# Designing a helical minibinder against a Phytophthora protease domain

The target is a ubiquitin-like protease family profile domain-containing protein from Phytophthora, and the sequence here may cover just one domain.

Target sequence: MVGMVAQDPMLSDTIIGFGIRCICESIGNFYALDSFAPSLRCPRPPEIPIESCKYVVLPVHLSDIHWGVIIVDISYRTVMATVTPYFYEPLCSTAYNDTLQHTYETVVAEFLKVWHDSALPGEPYPIVEENVWLSGPKQPDGTSCGVLVLAQVYTMLKNTLLFTRCAVSQDDVTIMRLRIMWMILRQPEVTTRENKVAKAVQDTDIELLATIKT

The site is a mostly helical surface that mixes hydrophobic and charged side chains. Against it sits a minibinder of 74 residues in three helices.

Starting binder: QKYTEKEIKEFKKEFKKDMKELFKEAMKLLVNPEGPSEEELDDFEDELDELLENFLKNSSSETKDFVIDFVDNI

This is the structural model for those sequences.
């Protein structure tokens, strides 16, 4: 436990999920699945046209303390409609590849098929492109996977792969973490006692703060 | 423009301390049952802006342009 006192606090699963929704809602043309989607069978398709959606995002809880993300590029605007799954896990280790692949196949791919069939009945399902395993950036510590997941989602929504080529320092992560906390603090949902984000913060991050010296 | 190694080391120590203090402040605001006030939000943003300015002055990160873009747009 000696090293844990010197580490920056982790972001909880509720904060990561909420942060992804905030990013997607700010930019538009994206759809964020809840991190609990793997435990839910086939979520109802959205009412929006699938053709207006560029990306579907699913944050994936890989272990008690580790996160990855599945980002699916849905390209109905090409001559041939395509679906390209992108996988990112910030340890960049391959240890979670089977879990991410299984989650894509059983949750995200199923969701997209139902949405496609509902929105475009009789149309052939898009061509599924080869999986893209994003090779970076690698997290610089044991606590920054949530921050890096959010940054990767952001870059995908803005352009295709800018963040993947970055080399990320601890200072980079810390400033981004603080900005994520600011974004969350500004949300109206945080201003109520019944807010799930506030409850998750109380349950998860208060203990970490108690161990951080001034 | 350039700082000595000693000055950079001292700045990094102070920067990390300020980051920890601001994170503690964020956690207090999040667990407040009435939520943050507008004044508290403005104060937090001002402190974060100061940290960002210091980051930009003193960071040698190759990823600095991405971090600026992220902070400005999130």

At the start, binder helices 1 and 2 lie over target L178, W182 and L185, while helix 3 meets target Y154, C166 and M176. All structures and binding changes here come from computer prediction, with nothing measured in a laboratory. Each round makes one or more replacements in the template, meaning the best design so far.

## Helices 1 and 2

Problem 1. What does D18F+E47L do, exchanging acidic residues in binder helices 1 and 2 for hydrophobic ones?

Solution. Predicted binding is greatly improved, and the variant becomes the template. Neither acid has a lasting target contact, whereas F18 rests against target R179 and W182, and L47 against target I212. The binder shifts, giving up the salt bridge from its K16 to target D171 and bringing its L22 onto target W182. Burying more hydrophobic surface probably helps, though neither replacement can be credited alone.

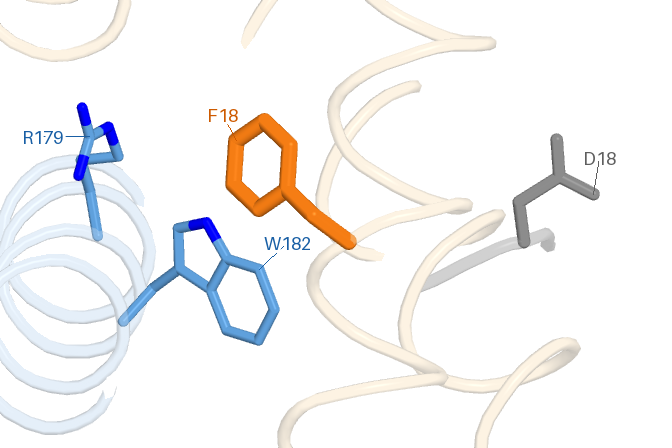
D18F beside target R179 and W182, with the old side chain gray, the new one orange and target residues blue. Dashes in these pictures mark polar contacts in a single prediction; the description keeps to bonds found in a majority of the models.

## The target-facing sides of helices 1 and 3

Problem 2. How does V67H+V71Q, in binder helix 3, fare?

Solution. It comes out far behind in the prediction. In the template, V67 touches target I175 and M176, while V71 lies against target R179 and hydrogen-bonds to it through the backbone. The variant cannot be placed reliably, so its contacts are unknown. Larger polar groups may suit this face poorly, but either replacement could be responsible.

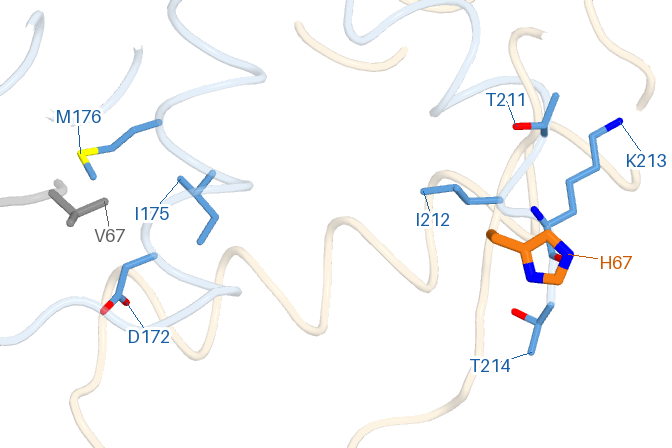
V67H near target D172, I175 and M176.

Problem 3. What follows from L22V, in binder helix 1?

Solution. The variant is a much poorer predicted binder. L22 spans target M181, W182 and L185, but valine reaches only W182. The shorter side chain seems to leave this hydrophobic patch underfilled, and new contacts along binder helix 3 do not compensate.

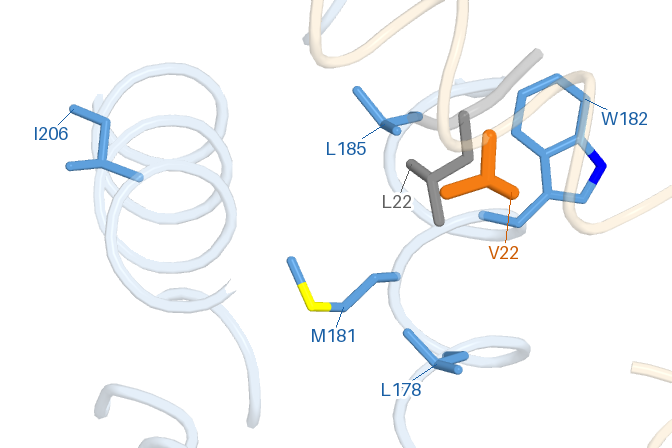
L22V with target M181, W182 and L185.

Problem 4. What happens with M19Q+I74M, in helix 1 and at the binder's C-terminus?

Solution. Predicted binding is sharply reduced. Binder M19 lies on target L178 and W182, and binder I74 nestles among target Y154, R179, I180 and M183. No dependable arrangement emerges for the variant. Glutamine brings polarity to a greasy surface and methionine lacks isoleucine's compact, branched shape, so either may contribute.

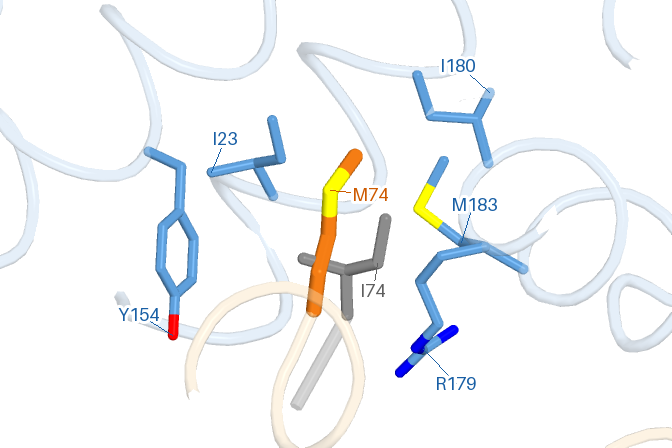
I74M among target Y154, R179, I180 and M183.

## The margins of helix 1

Problem 5. How does V31S, at the end of binder helix 1, compare with the template?

Solution. It falls far behind in the prediction. V31 has no persistent partner, while serine touches target V201 and forms a backbone hydrogen bond with target Q202. However, the binder moves, and its F18 and F22-position leucine both leave target W182. The peripheral gains appear to be worth less than that central packing.

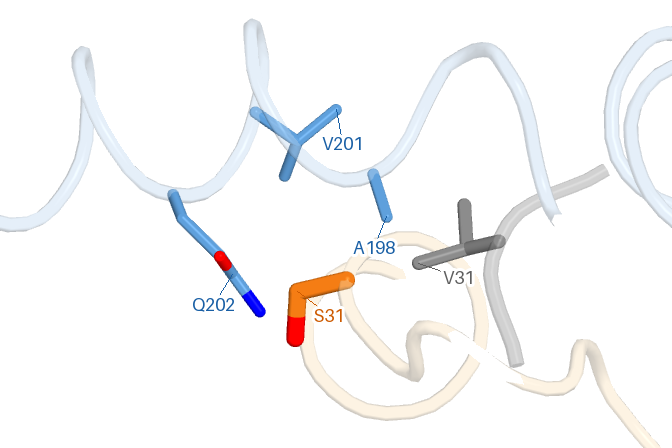
V31S near target A198, V201 and Q202.

Problem 6. What is the effect of E21L, which removes a charge from binder helix 1?

Solution. The result is a far poorer predicted binder. E21 only grazes target W182, and leucine finds no regular partner. The binder shifts, and its F15 loses target I175. A hydrophobic side chain presumably gains little without a surface to cover, although these contacts do not fully explain so large a drop.

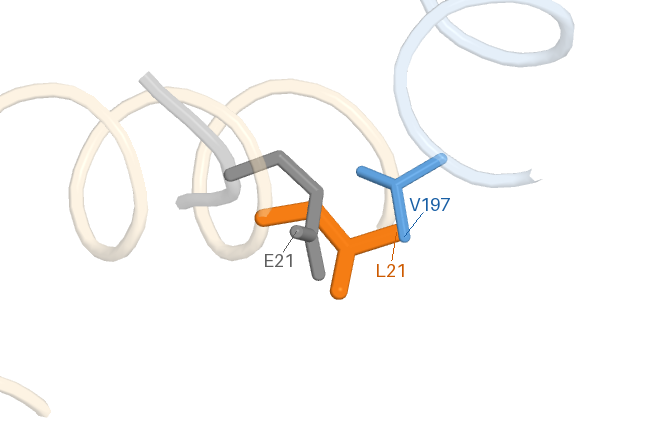
E21L with target V197.

## Helix 3 and the loop before it

Problem 7. What does S59Y do in the loop leading into binder helix 3?

Solution. It greatly reduces predicted binding. S59 hydrogen-bonds to target D172, and with tyrosine the binder's placement becomes uncertain. Both side chains carry a hydroxyl, but tyrosine holds it much farther from the backbone, probably too far to keep that bond.

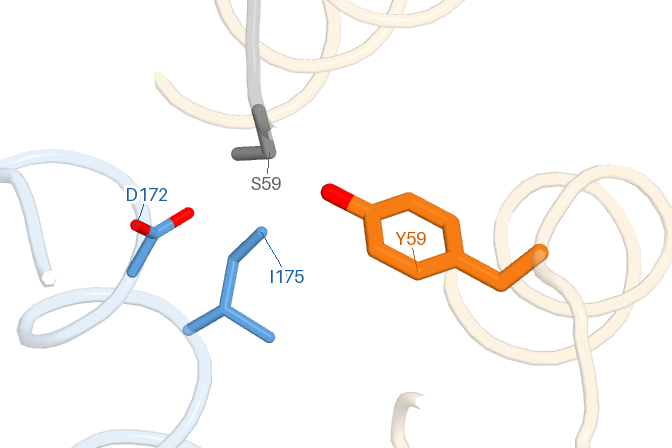
S59Y beside target D172 and I175.

Problem 8. How does the prediction respond to T63Y+V71K, both in binder helix 3?

Solution. The pair comes out far behind. T63 fits against target C166 and D172 and hydrogen-bonds to the backbone of target A167, while V71 meets target R179. The variant has no trustworthy docked position. Tyrosine may crowd the target loop and lysine may repel the arginine, but their effects cannot be separated.

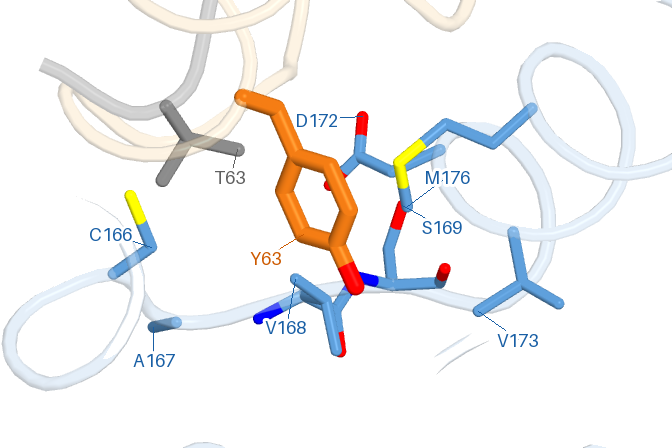
T63Y near target C166, A167 and D172.

Problem 9. What about T63F alone?

Solution. This too is a much poorer predicted binder. Phenylalanine keeps target C166 and D172 and adds F163 and M176, but it cannot make threonine's hydrogen bond to A167. The binder shifts, and its F66 loses target T155 and C166. Position 63 seems to need a small hydrogen-bonding side chain, which also fits the previous round.

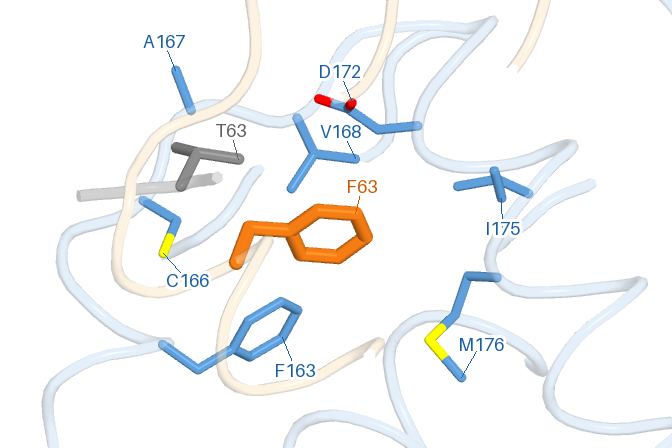
T63F among target F163, C166, D172 and M176.

Problem 10. Where does F66R, in the middle of binder helix 3, leave the design?

Solution. Predicted binding is heavily reduced. F66 occupies a largely nonpolar pocket lined by target A151, Y154, T155, F163 and C166. With arginine, no reliable binding mode is found. The likely cause is the cost of burying a charge where an aromatic ring fits.

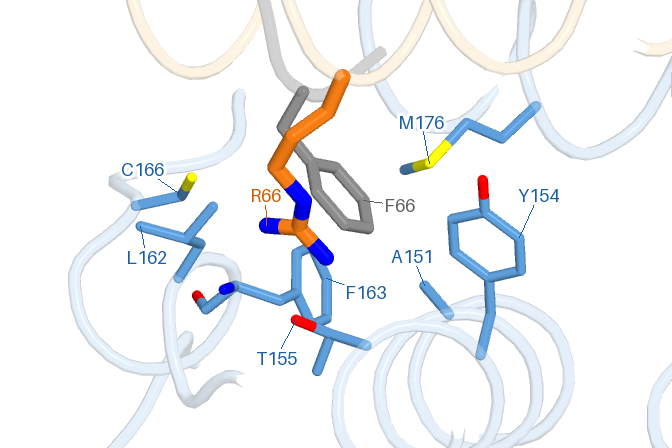
F66R with target A151, Y154, T155, F163 and C166.

## Helix 1 around target W182

Problem 11. How does L22F, in binder helix 1, fare?

Solution. It is a better predicted binder, so L22F joins D18F+E47L in the template. Phenylalanine meets the same target residues as leucine: M181, W182 and L185. Its broader ring probably fills the patch more completely, consistent with the order of valine, then leucine, then phenylalanine from least to most favored.

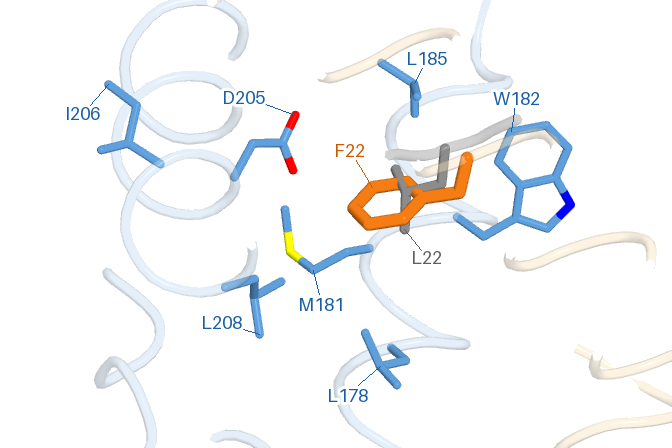
L22F beside target M181, W182 and L185.

Problem 12. What does F18L do, one turn earlier in the same helix?

Solution. The variant lands far behind in the prediction. Leucine still touches target W182, as phenylalanine does, but the binder shifts and its F15 loses target L178. Hydrophobicity alone is apparently insufficient here. A flat ring against the tryptophan may help set the position of the whole helix.

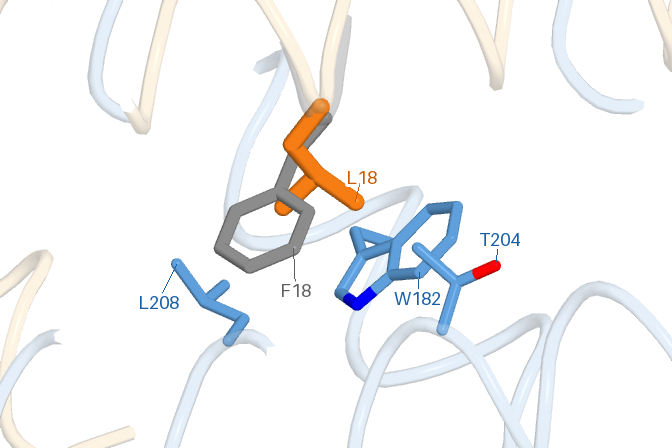
F18L near target W182, T204 and L208.

## Along helices 1 and 2

Problem 13. What comes of L47M+F55P, both in binder helix 2?

Solution. Predicted binding is greatly reduced. L47 touches target I212 and F55 covers target D172 and I175, while neither new residue holds a contact. Proline lacks the backbone amide hydrogen used in helical bonding and may distort the helix, but the methionine could share the blame.

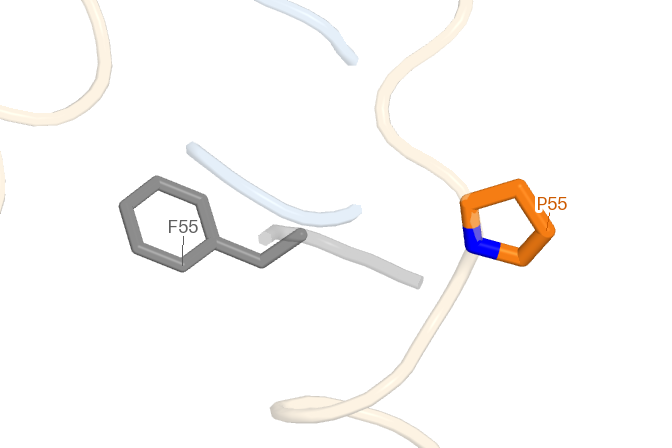
F55P, with no target residue near enough to be drawn.

Problem 14. How does M19I, in binder helix 1, compare with the template?

Solution. Predicted binding is essentially unchanged, and the template keeps M19. Methionine reaches target L178 and W182, whereas isoleucine retains only L178. Elsewhere, binder E25 gains target L185. Position 19 seems to tolerate another hydrophobic shape, which leaves open whether glutamine causes the loss in round 4.

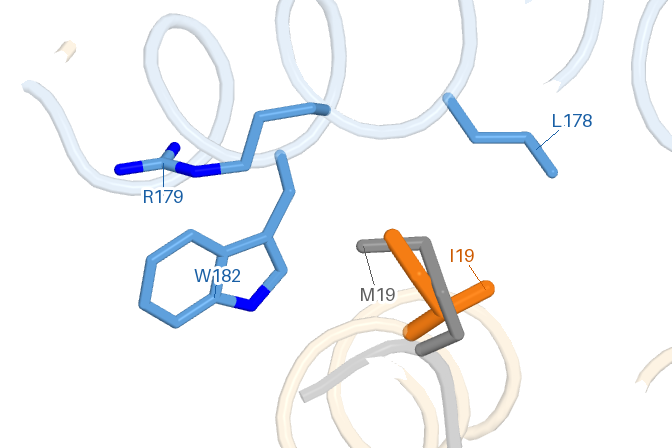
M19I beside target L178, R179 and W182.

Problem 15. What is the effect of L47F, in binder helix 2?

Solution. The two designs come out about level in the prediction, so L47 stays. Either side chain rests on target I212, although binder E21 loses target W182 in the variant. The ring finds no additional partner, suggesting that leucine already supplies the useful hydrophobic surface.

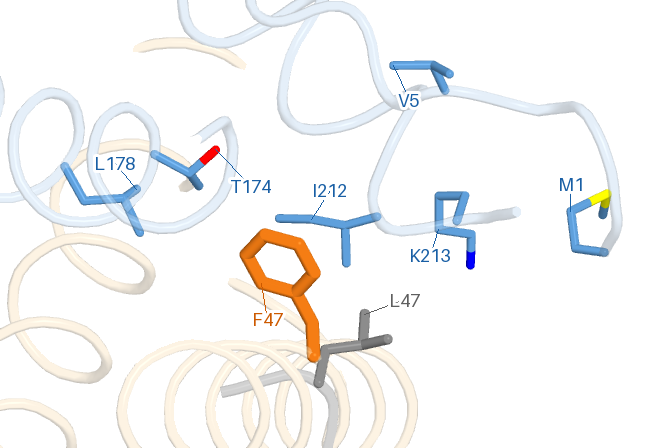
L47F near target L178, I212 and K213.

Problem 16. What happens when F23V shrinks a side chain in binder helix 1?

Solution. Predicted binding stays about the same, and F23 is retained. Although F23 contacts the target in the starting design, it has no consistent partner in the template, and valine merely brushes target I212. There is apparently little interface to lose here.

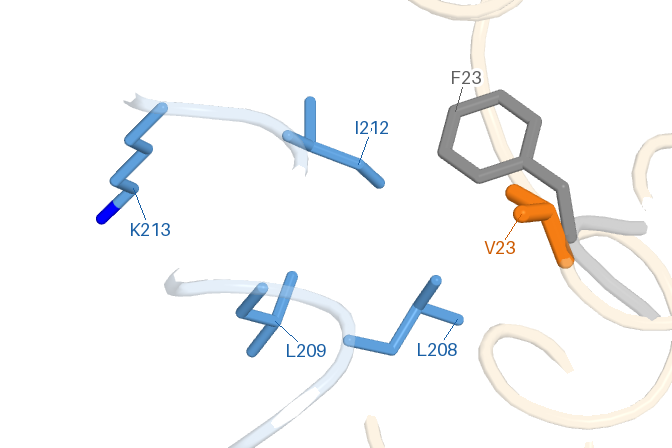
F23V with target L208, L209, I212 and K213.

## Helix 3 around target M176

Problem 17. What happens when V67F enlarges a side chain in binder helix 3?

Solution. The variant is a poorer predicted binder, and V67 stays. Valine sits on target I175 and M176, while phenylalanine keeps M176 and trades I175 for V168 and D172. Some contacts form elsewhere, but binder S59 loses its hydrogen bond to target D172, and binder F15 and M19 lose target L178 and W182, respectively. The ring may be too bulky, as histidine may be in round 2.

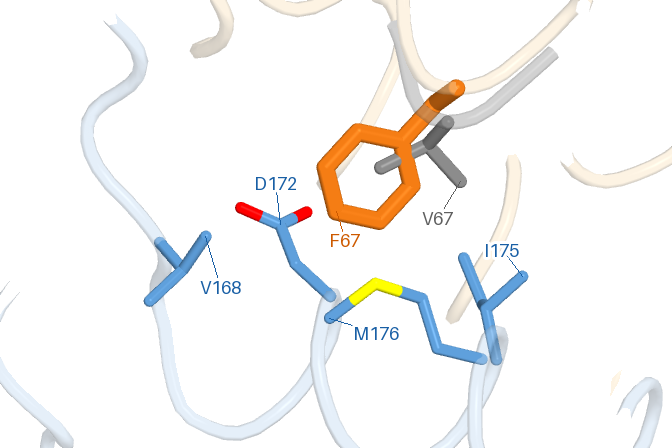
V67F among target V168, D172, I175 and M176.

## The whole interface

The best design overall carries D18F+L22F+E47L. It is a far better predicted binder than the starting design, and its interface is modelled with confidence.

Final binder: QKYTEKEIKEFKKEFKKFMKEFFKEAMKLLVNPEGPSEEELDDFEDLLDELLENFLKNSSSETKDFVIDFVDNI

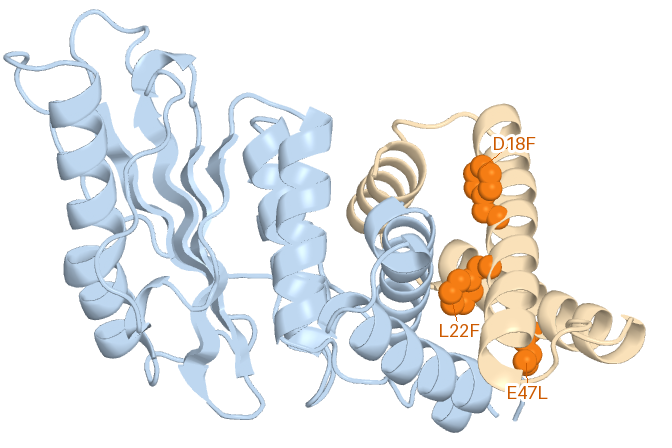
The final complex, with the target pale blue, the binder pale orange and the side chains from D18F+L22F+E47L as orange spheres.

The predictions favor broad hydrophobic coverage around target W182. Binder positions 18 and 22 do best with phenylalanine among the residues tried, and smaller side chains fall behind. Other binder positions are more forgiving: 19 accepts methionine or isoleucine, 47 leucine or phenylalanine, and 23 phenylalanine or valine.

Along helix 3 and its loop, the predictions favor an aromatic F66 in the pocket by target Y154, a compact V67 against target M176, and small hydroxyl-bearing residues at 59 and 63 that bond to target D172 and the A167 backbone. Binder F55, V71 and I74 also supply nonpolar packing, though they are changed only in pairs, and the contacts of binder F15, L51 and F70 go untested.

The changes to avoid, by these predictions, are bulky rings at binder positions 59, 63 and 67, a charge at 66, and marginal replacements such as E21L or V31S that shift the binder and loosen the packing of helix 1 on target I175 or W182.